User: Which surface of the Erwiniaceae endoribonuclease GhoS does this minibinder cover?

Target: MVSSDIEQYVVTFRFKDEGLSDVLELNSALANGGFTTSLHDKEGHPHELGTNSFGIVSALNAEQIREQAINLGEIVLGEKPEVEVQRWEAFQQKSGN

Starting binder: QSYREILEELKRNANGSSLLQKLIRFIDRAINDDDDDDGEGGVSESTLEFLIRVALAILRASS

Backbone model:
């Protein structure tokens, strides 16, 4: 059996703090797009990703995920946010465990 | 045609939601650009599908 190429990504937004309503609207839009606030490690334990970081499980590559996040963010915020997309494994290493 | 029909339903039902209206406007431009252009100036197919899915989810949550 051939495994699918499903990947786990952590998407981090950085933008000027225009107000809480913008942040809440962005979070709501992302949730409607299948983004989550946690991801599971290899042992199945959930990890919270922190403020402005969201998880997504997708067969798309990082560039496609970044495009989705930038465009949705621009629609909500009125300008393009900075968006960093990392593989889940890389995010865990960067976080220092 | 299917994206066009979905867009019309979104427009018909988009009362009161600023975010949904923003999404509709962007999707409408992306679809029209695709109709007139051989492929550039817009977003990828996967991003267009994603934005439509977000808009539909927002609509369902507000109904």
């Amino acid at each position: 059996m051939v495994s699918s190429d499903i990947e786990q990504y952590v998407v981090t937004f950085r933008f000027k703090d225009e107000g809480l309503s913008d942040v809440l609207e962005l979070n709501s839009a992302l949730a409607n797009g299948g983004f989550t606030t946690s991801l599971h490690d290899k042992e199945g334990h959930p990890h919270e990703l922190g403020t402005n970081s969201f998880g997504i499980v997708s067969a798309l590559n990082a560039e496609q995920i970044r495009e989705q996040a930038i465009n949705l963010g621009e629609i909500v915020l009125g300008e393009k946010p900075e968006v960093e997309v990392q593989r889940w494994e890389a995010f865990q290493q960067k976080s220092g465990n | 045609q299917s994206y066009r029909e979905i867009l019309e339903e979104l427009k018909r039902n988009a009362n009161g939601s600023s975010l949904l209206q923003k999404l509709i406007r962007f999707i409408d431009r992306a679809i029209n650009d695709d109709d007139d252009d051989d492929g550039e100036g817009g977003v990828s197919e996967s991003t267009l599908e994603f934005l439509i899915r977000v808009a539909l989810a927002i609509l369902r949550a507000s109904s």

Reply: It covers two helical stretches of the target, where hydrophobic A29, L72 and I75 lie among polar E25, N32, E67 and N71. The binder contributes L19, K22, L23 and F26 from helix 2, S44 from a loop, and T47, F50, L51, V54, A57 and I58 from helix 3. All structures here are computed models, and the binding outcomes are predictions from them, not measurements.

User: Is a first step of F26→I, T47→Y and R53→S likely to gain or lose affinity?

Reply: Likely to lose a great deal. Originally, binder F26 rests against target N71 and I75, T47 hydrogen-bonds to target E67, and R53 grazes target G33. The variant has no reliable placement, so its contacts cannot explain the loss. The starting design remains the running best.

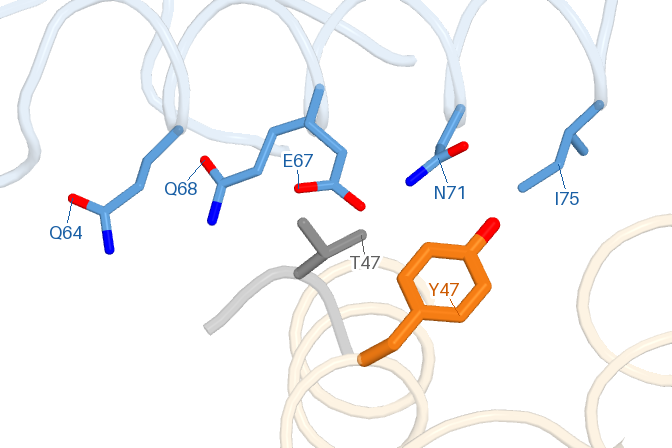
Binder T47→Y near target E67 and N71, with the old side chain gray, the new one orange and target residues blue. Dashes in these pictures mark polar contacts in a single prediction; the discussion ignores those that don't recur across predictions.

User: Explain how L23→M, F50→L and I58→E compare with the running best.

Reply: Predicted affinity is about conserved, so they are not kept. Binder M23 reaches target L72 as well as I75, but the smaller L50 loses target F35, and E58 only skims target S28 and N32. Gains and losses may cancel.

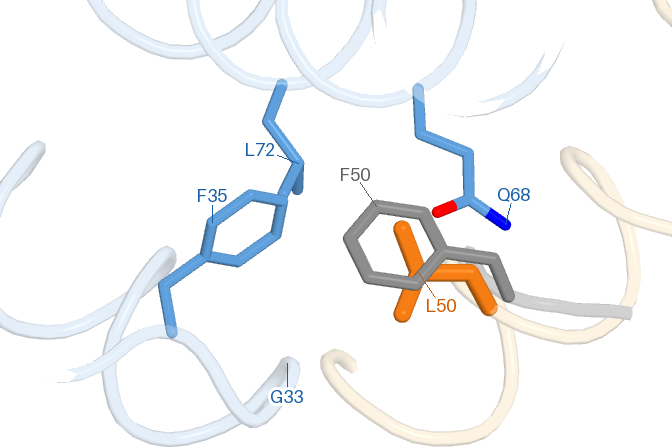
Binder F50→L beside target G33, F35, Q68 and L72.

User: Tell me whether L19→W, L23→W and I58→H gain or lose affinity.

Reply: Neither; computed affinity is essentially unchanged, and the running best stands. Binder W19 trades packing for a hydrogen bond to target E25, W23 spans target A29, L72 and I75, and H58 loosens against target N32. Helix 2 apparently has room for large rings.

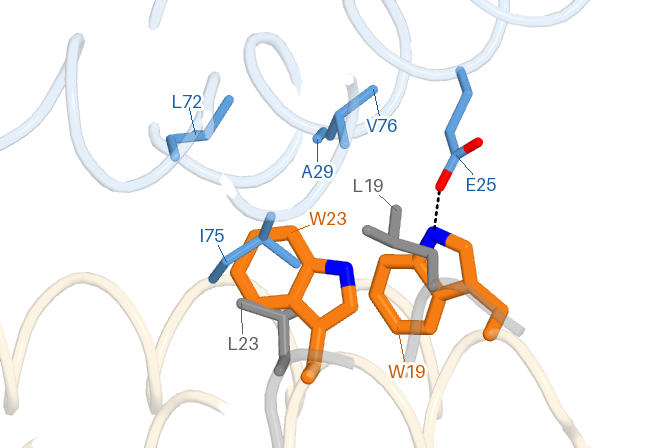
Binder L19→W and L23→W with target E25, A29, L72 and I75.

User: Do F50→Y and I58→L give the target a stronger partner?

Reply: No, a predicted equivalent, which is set aside. Binder Y50 hydrogen-bonds to the backbone of target G33 and retains Q68 and L72, but loses F35. Binder L58 lies against target N32 as isoleucine does, consistent with a conservative swap.

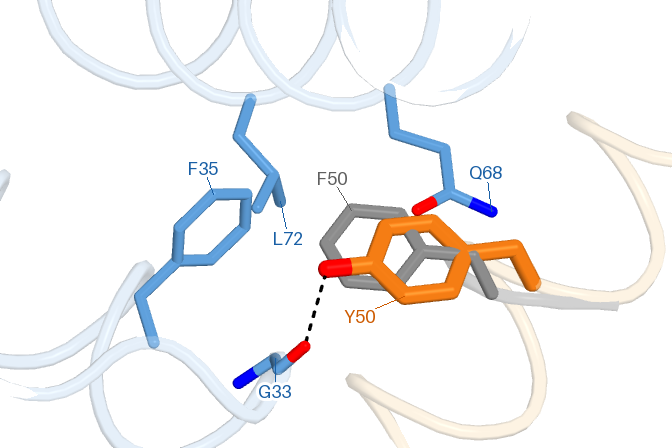
Binder F50→Y beside target G33, F35, Q68 and L72.

User: Suppose L23→I and F26→K are introduced. What happens to binding?

Reply: Probably very little, and neither is carried forward. Both new side chains still meet target I75, although binder position 26 loses target N71 and binder L51 loses target L72. Lysine's long carbon chain may partly replace the ring.

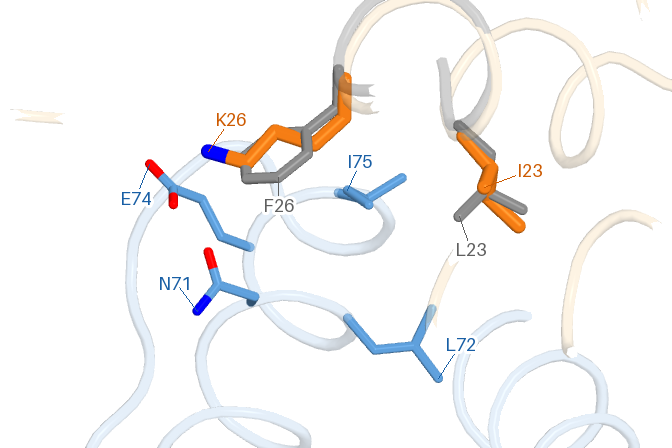
Binder L23→I and F26→K near target N71, L72, E74 and I75.

User: Assess the variant with Y3→D, L23→M and I58→R.

Reply: Affinity probably holds, leaving the running best in place. Binder position 3, in helix 1, has no stable target contact either way. M23 stays against target I75, while R58 exchanges packing on target N32 for a hydrogen bond to S28. This polar edge seems to accept varied chemistry.

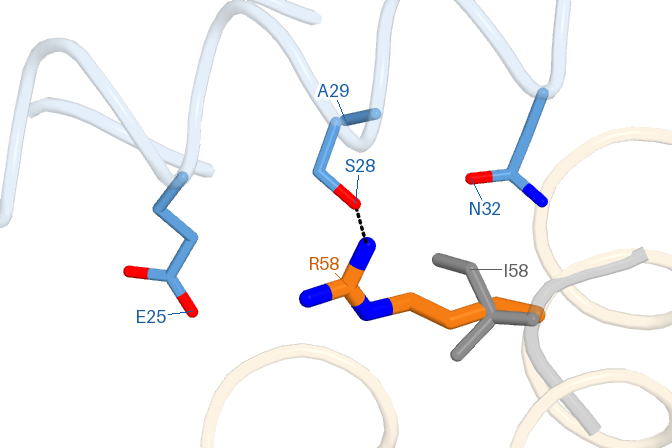
Binder I58→R near target S28 and N32.

User: Explain whether V43→D, S44→Q and I58→Y gain or lose affinity.

Reply: They lose heavily in the prediction. In the binder's loop, D43 replaces a lightly touching valine with a negative charge near target E67, and Q44 lacks serine's hydrogen bonds to that glutamate. Binder T47 also stops packing against it. Repulsion and lost bonding plausibly outweigh Y58's new contacts with target S28 and A29, though no change is isolated.

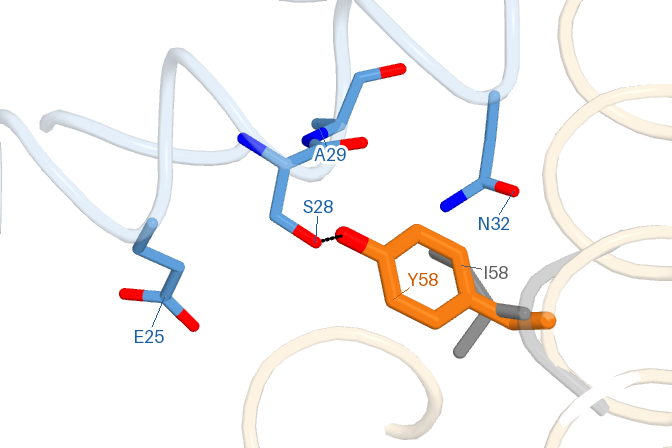
Binder I58→Y near target S28, A29 and N32.

User: Tell me how K22→V, F50→Y and V54→S affect affinity.

Reply: Predicted affinity falls sharply, with no dependable binding arrangement. In the running best, binder K22 lies along target I75 and hydrogen-bonds to the V76 backbone, while binder V54 covers target N32 and L72. Since F50→Y is tolerated earlier, suspicion falls on the others: valine's side chain cannot make that bond, and serine offers less hydrophobic surface.

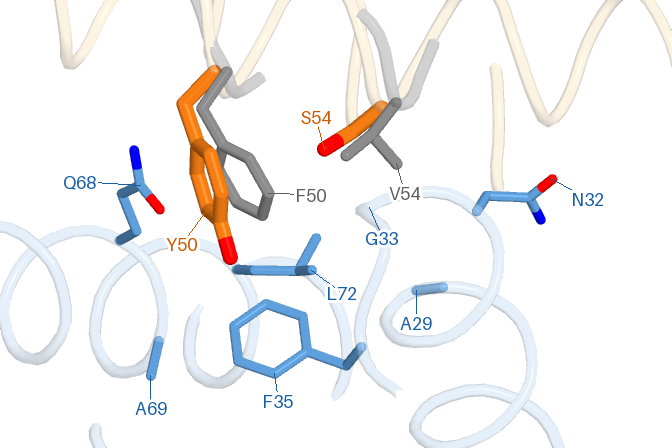
Binder F50→Y and V54→S, overlaid on the earlier design's pose, near target N32, G33, F35 and L72.

User: Could L23→E and L51→Y make a stronger partner?

Reply: No, a far weaker one is predicted, and its position on the target is uncertain. Both binder leucines originally contact target I75, and L51 also meets target L72. Burying a charge or crowding this hydrophobic patch with tyrosine could each be responsible.

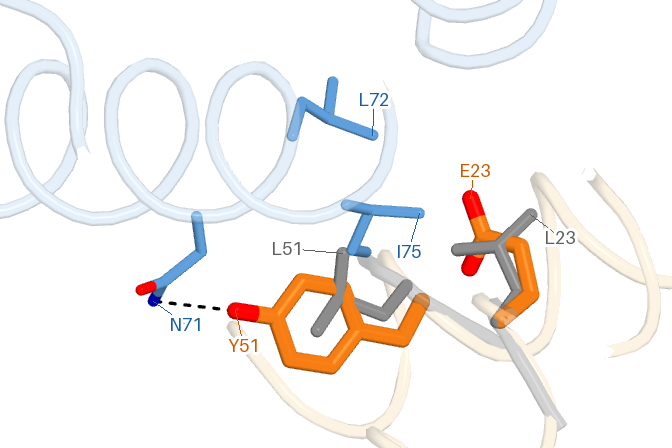
Binder L23→E and L51→Y near target N71, L72 and I75.

User: Suppose the binder takes K22→W and F26→Y. What happens?

Reply: Binding probably weakens, so both are dropped. Binder Y26 keeps its packing and adds hydrogen bonds to target N71 and E74. W22, however, only brushes target I75 and loses the bond to the V76 backbone. Losing lysine's contacts may cost more than tyrosine returns.

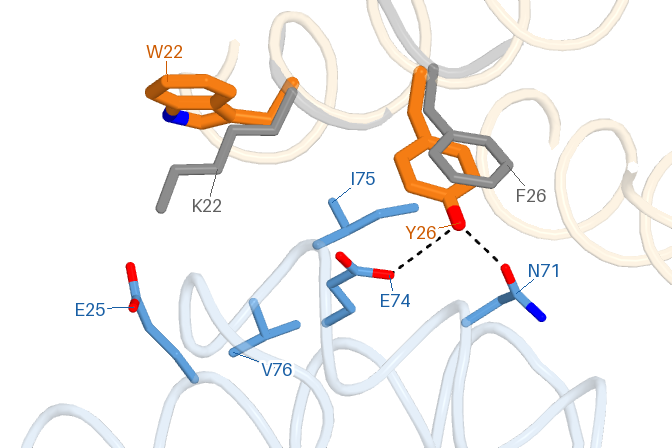
Binder K22→W and F26→Y with target N71, E74, I75 and V76.

User: Assess L19→Y, S46→N and F50→L.

Reply: They are likely to lose much affinity. Binder N46, in helix 3, gains contact with target L60 and Q68, but Y19 gives up leucine's packing on target E25 and A29. L50 loses target F35, and binder K22 slips off target I75. As F50→L is tolerated in an earlier step, disruption around position 19 is a plausible cause.

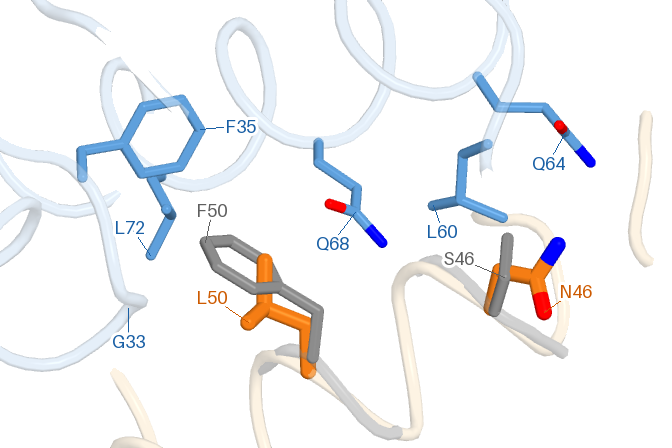
Binder S46→N and F50→L near target F35, L60, Q68 and L72.

User: Explain what L19→N, T47→Q and L51→G do to affinity.

Reply: Computed affinity drops steeply, and no trustworthy complex emerges. The original binder residues span the site: L19 at target A29, T47 at target E67, and L51 at target L72 and I75. Removing both leucines strips hydrophobic surface, and glycine may also destabilize helix 3.

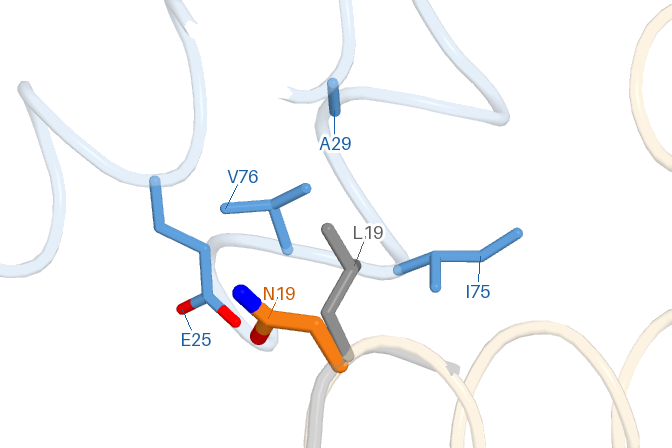
Binder L19→N, overlaid on the earlier design's pose, near target E25, A29, I75 and V76.

User: Tell me whether T47→L and A57→F gain or lose affinity.

Reply: They lose predicted affinity, so the starting design still leads. Binder L47 fits against target E67, Q68 and N71 but lacks threonine's hydroxyl for bonding to E67, and binder S44 loses its backbone bond there too. F57 contacts target N32, as alanine does. The weakened polar network may explain this, alongside packing lost by binder L19 and L51.

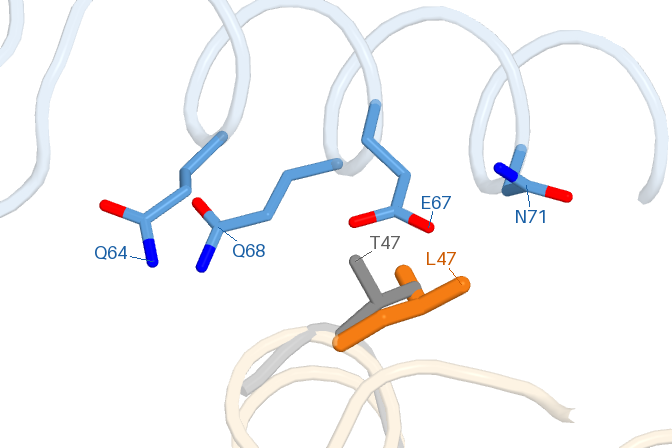
Binder T47→L beside target E67, Q68 and N71.

User: Check whether L23→M and A57→S give the target a stronger partner.

Reply: Yes, a stronger one is predicted, and it becomes the running best. Flexible binder M23 reaches target L72 alongside I75, and S57 adds a hydrogen bond to target N32 while retaining its packing. Binder F26 gains target E74, though F50 loses target F35. M23 also appears in earlier neutral variants, so serine or the pairing may matter, but neither change is tested alone.

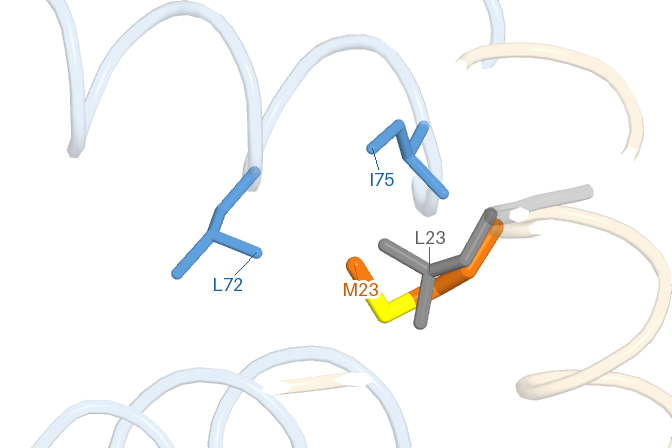
Binder L23→M beside target L72 and I75.

User: Suppose S18→R, S46→L and S62→L are added. What happens to binding?

Reply: It likely improves, and all three join the running best. Where serine only grazes target L60 and Q64, binder L46 settles against them, and F50 regains target F35. In helix 2, R18 hardly meets target E25, much like serine, while position 62 in helix 3 has no lasting contact. Leucine's added surface at 46 is the likeliest explanation, though unproven.

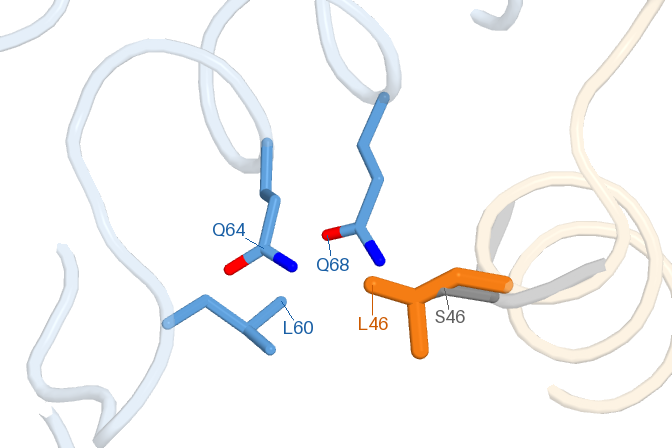
Binder S46→L near target L60, Q64 and Q68.

User: Assess whether N15→G and D35→E are likely to gain or lose affinity.

Reply: Likely neither, and they are not kept. Binder position 15, in a loop, and position 35, in helix 2, make no persistent target contact before or after, which fits that result.

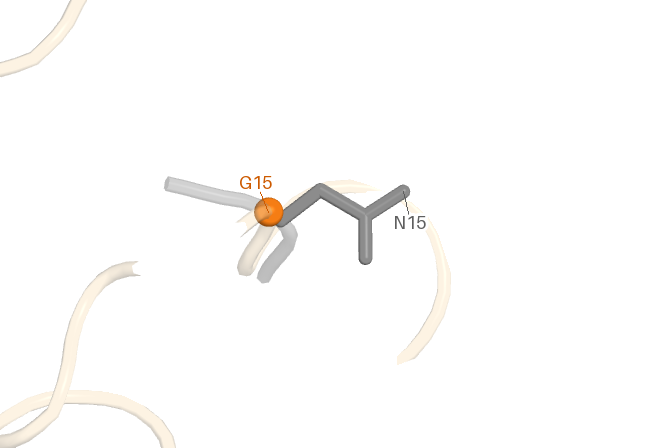
Binder N15→G, with no target residue close enough to draw.

User: Which design is best overall, and what does this target want?

Reply: The best predicted binder carries S18→R, L23→M, S46→L, A57→S and S62→L, and its interface is modelled with confidence.

Final binder: QSYREILEELKRNANGSRLLQKMIRFIDRAINDDDDDDGEGGVSELTLEFLIRVALSILRALS

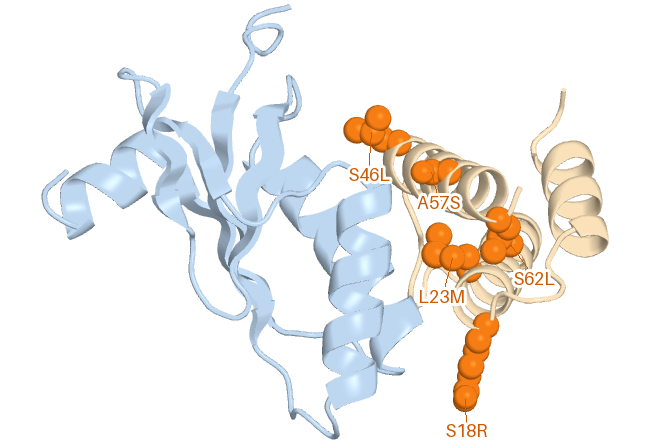
The whole final complex, with the target pale blue, the binder pale orange and side chains that differ from the start as orange spheres.

The predictions favor a hydrophobic center, with binder M23, F26, F50 and L51 around target L72 and I75, flanked by L19 at target A29, V54 at target N32 and L46 at target L60. Around it they favor hydrogen-bonding side chains: small hydroxyls at binder 44 and 47 for target E67, serine at 57 for target N32, and lysine at 22, which in the final model bonds to the target's V76 backbone and forms a salt bridge with E25.

Binder position 58 tolerates variety, and 23 accepts several hydrophobic shapes. Because the changes come in groups, the cautions are inferences: avoid negative charge near target E67 or the hydrophobic patch, drastic size changes at binder 51, and replacements that sacrifice the hydrogen bonds of binder K22, S44 or T47.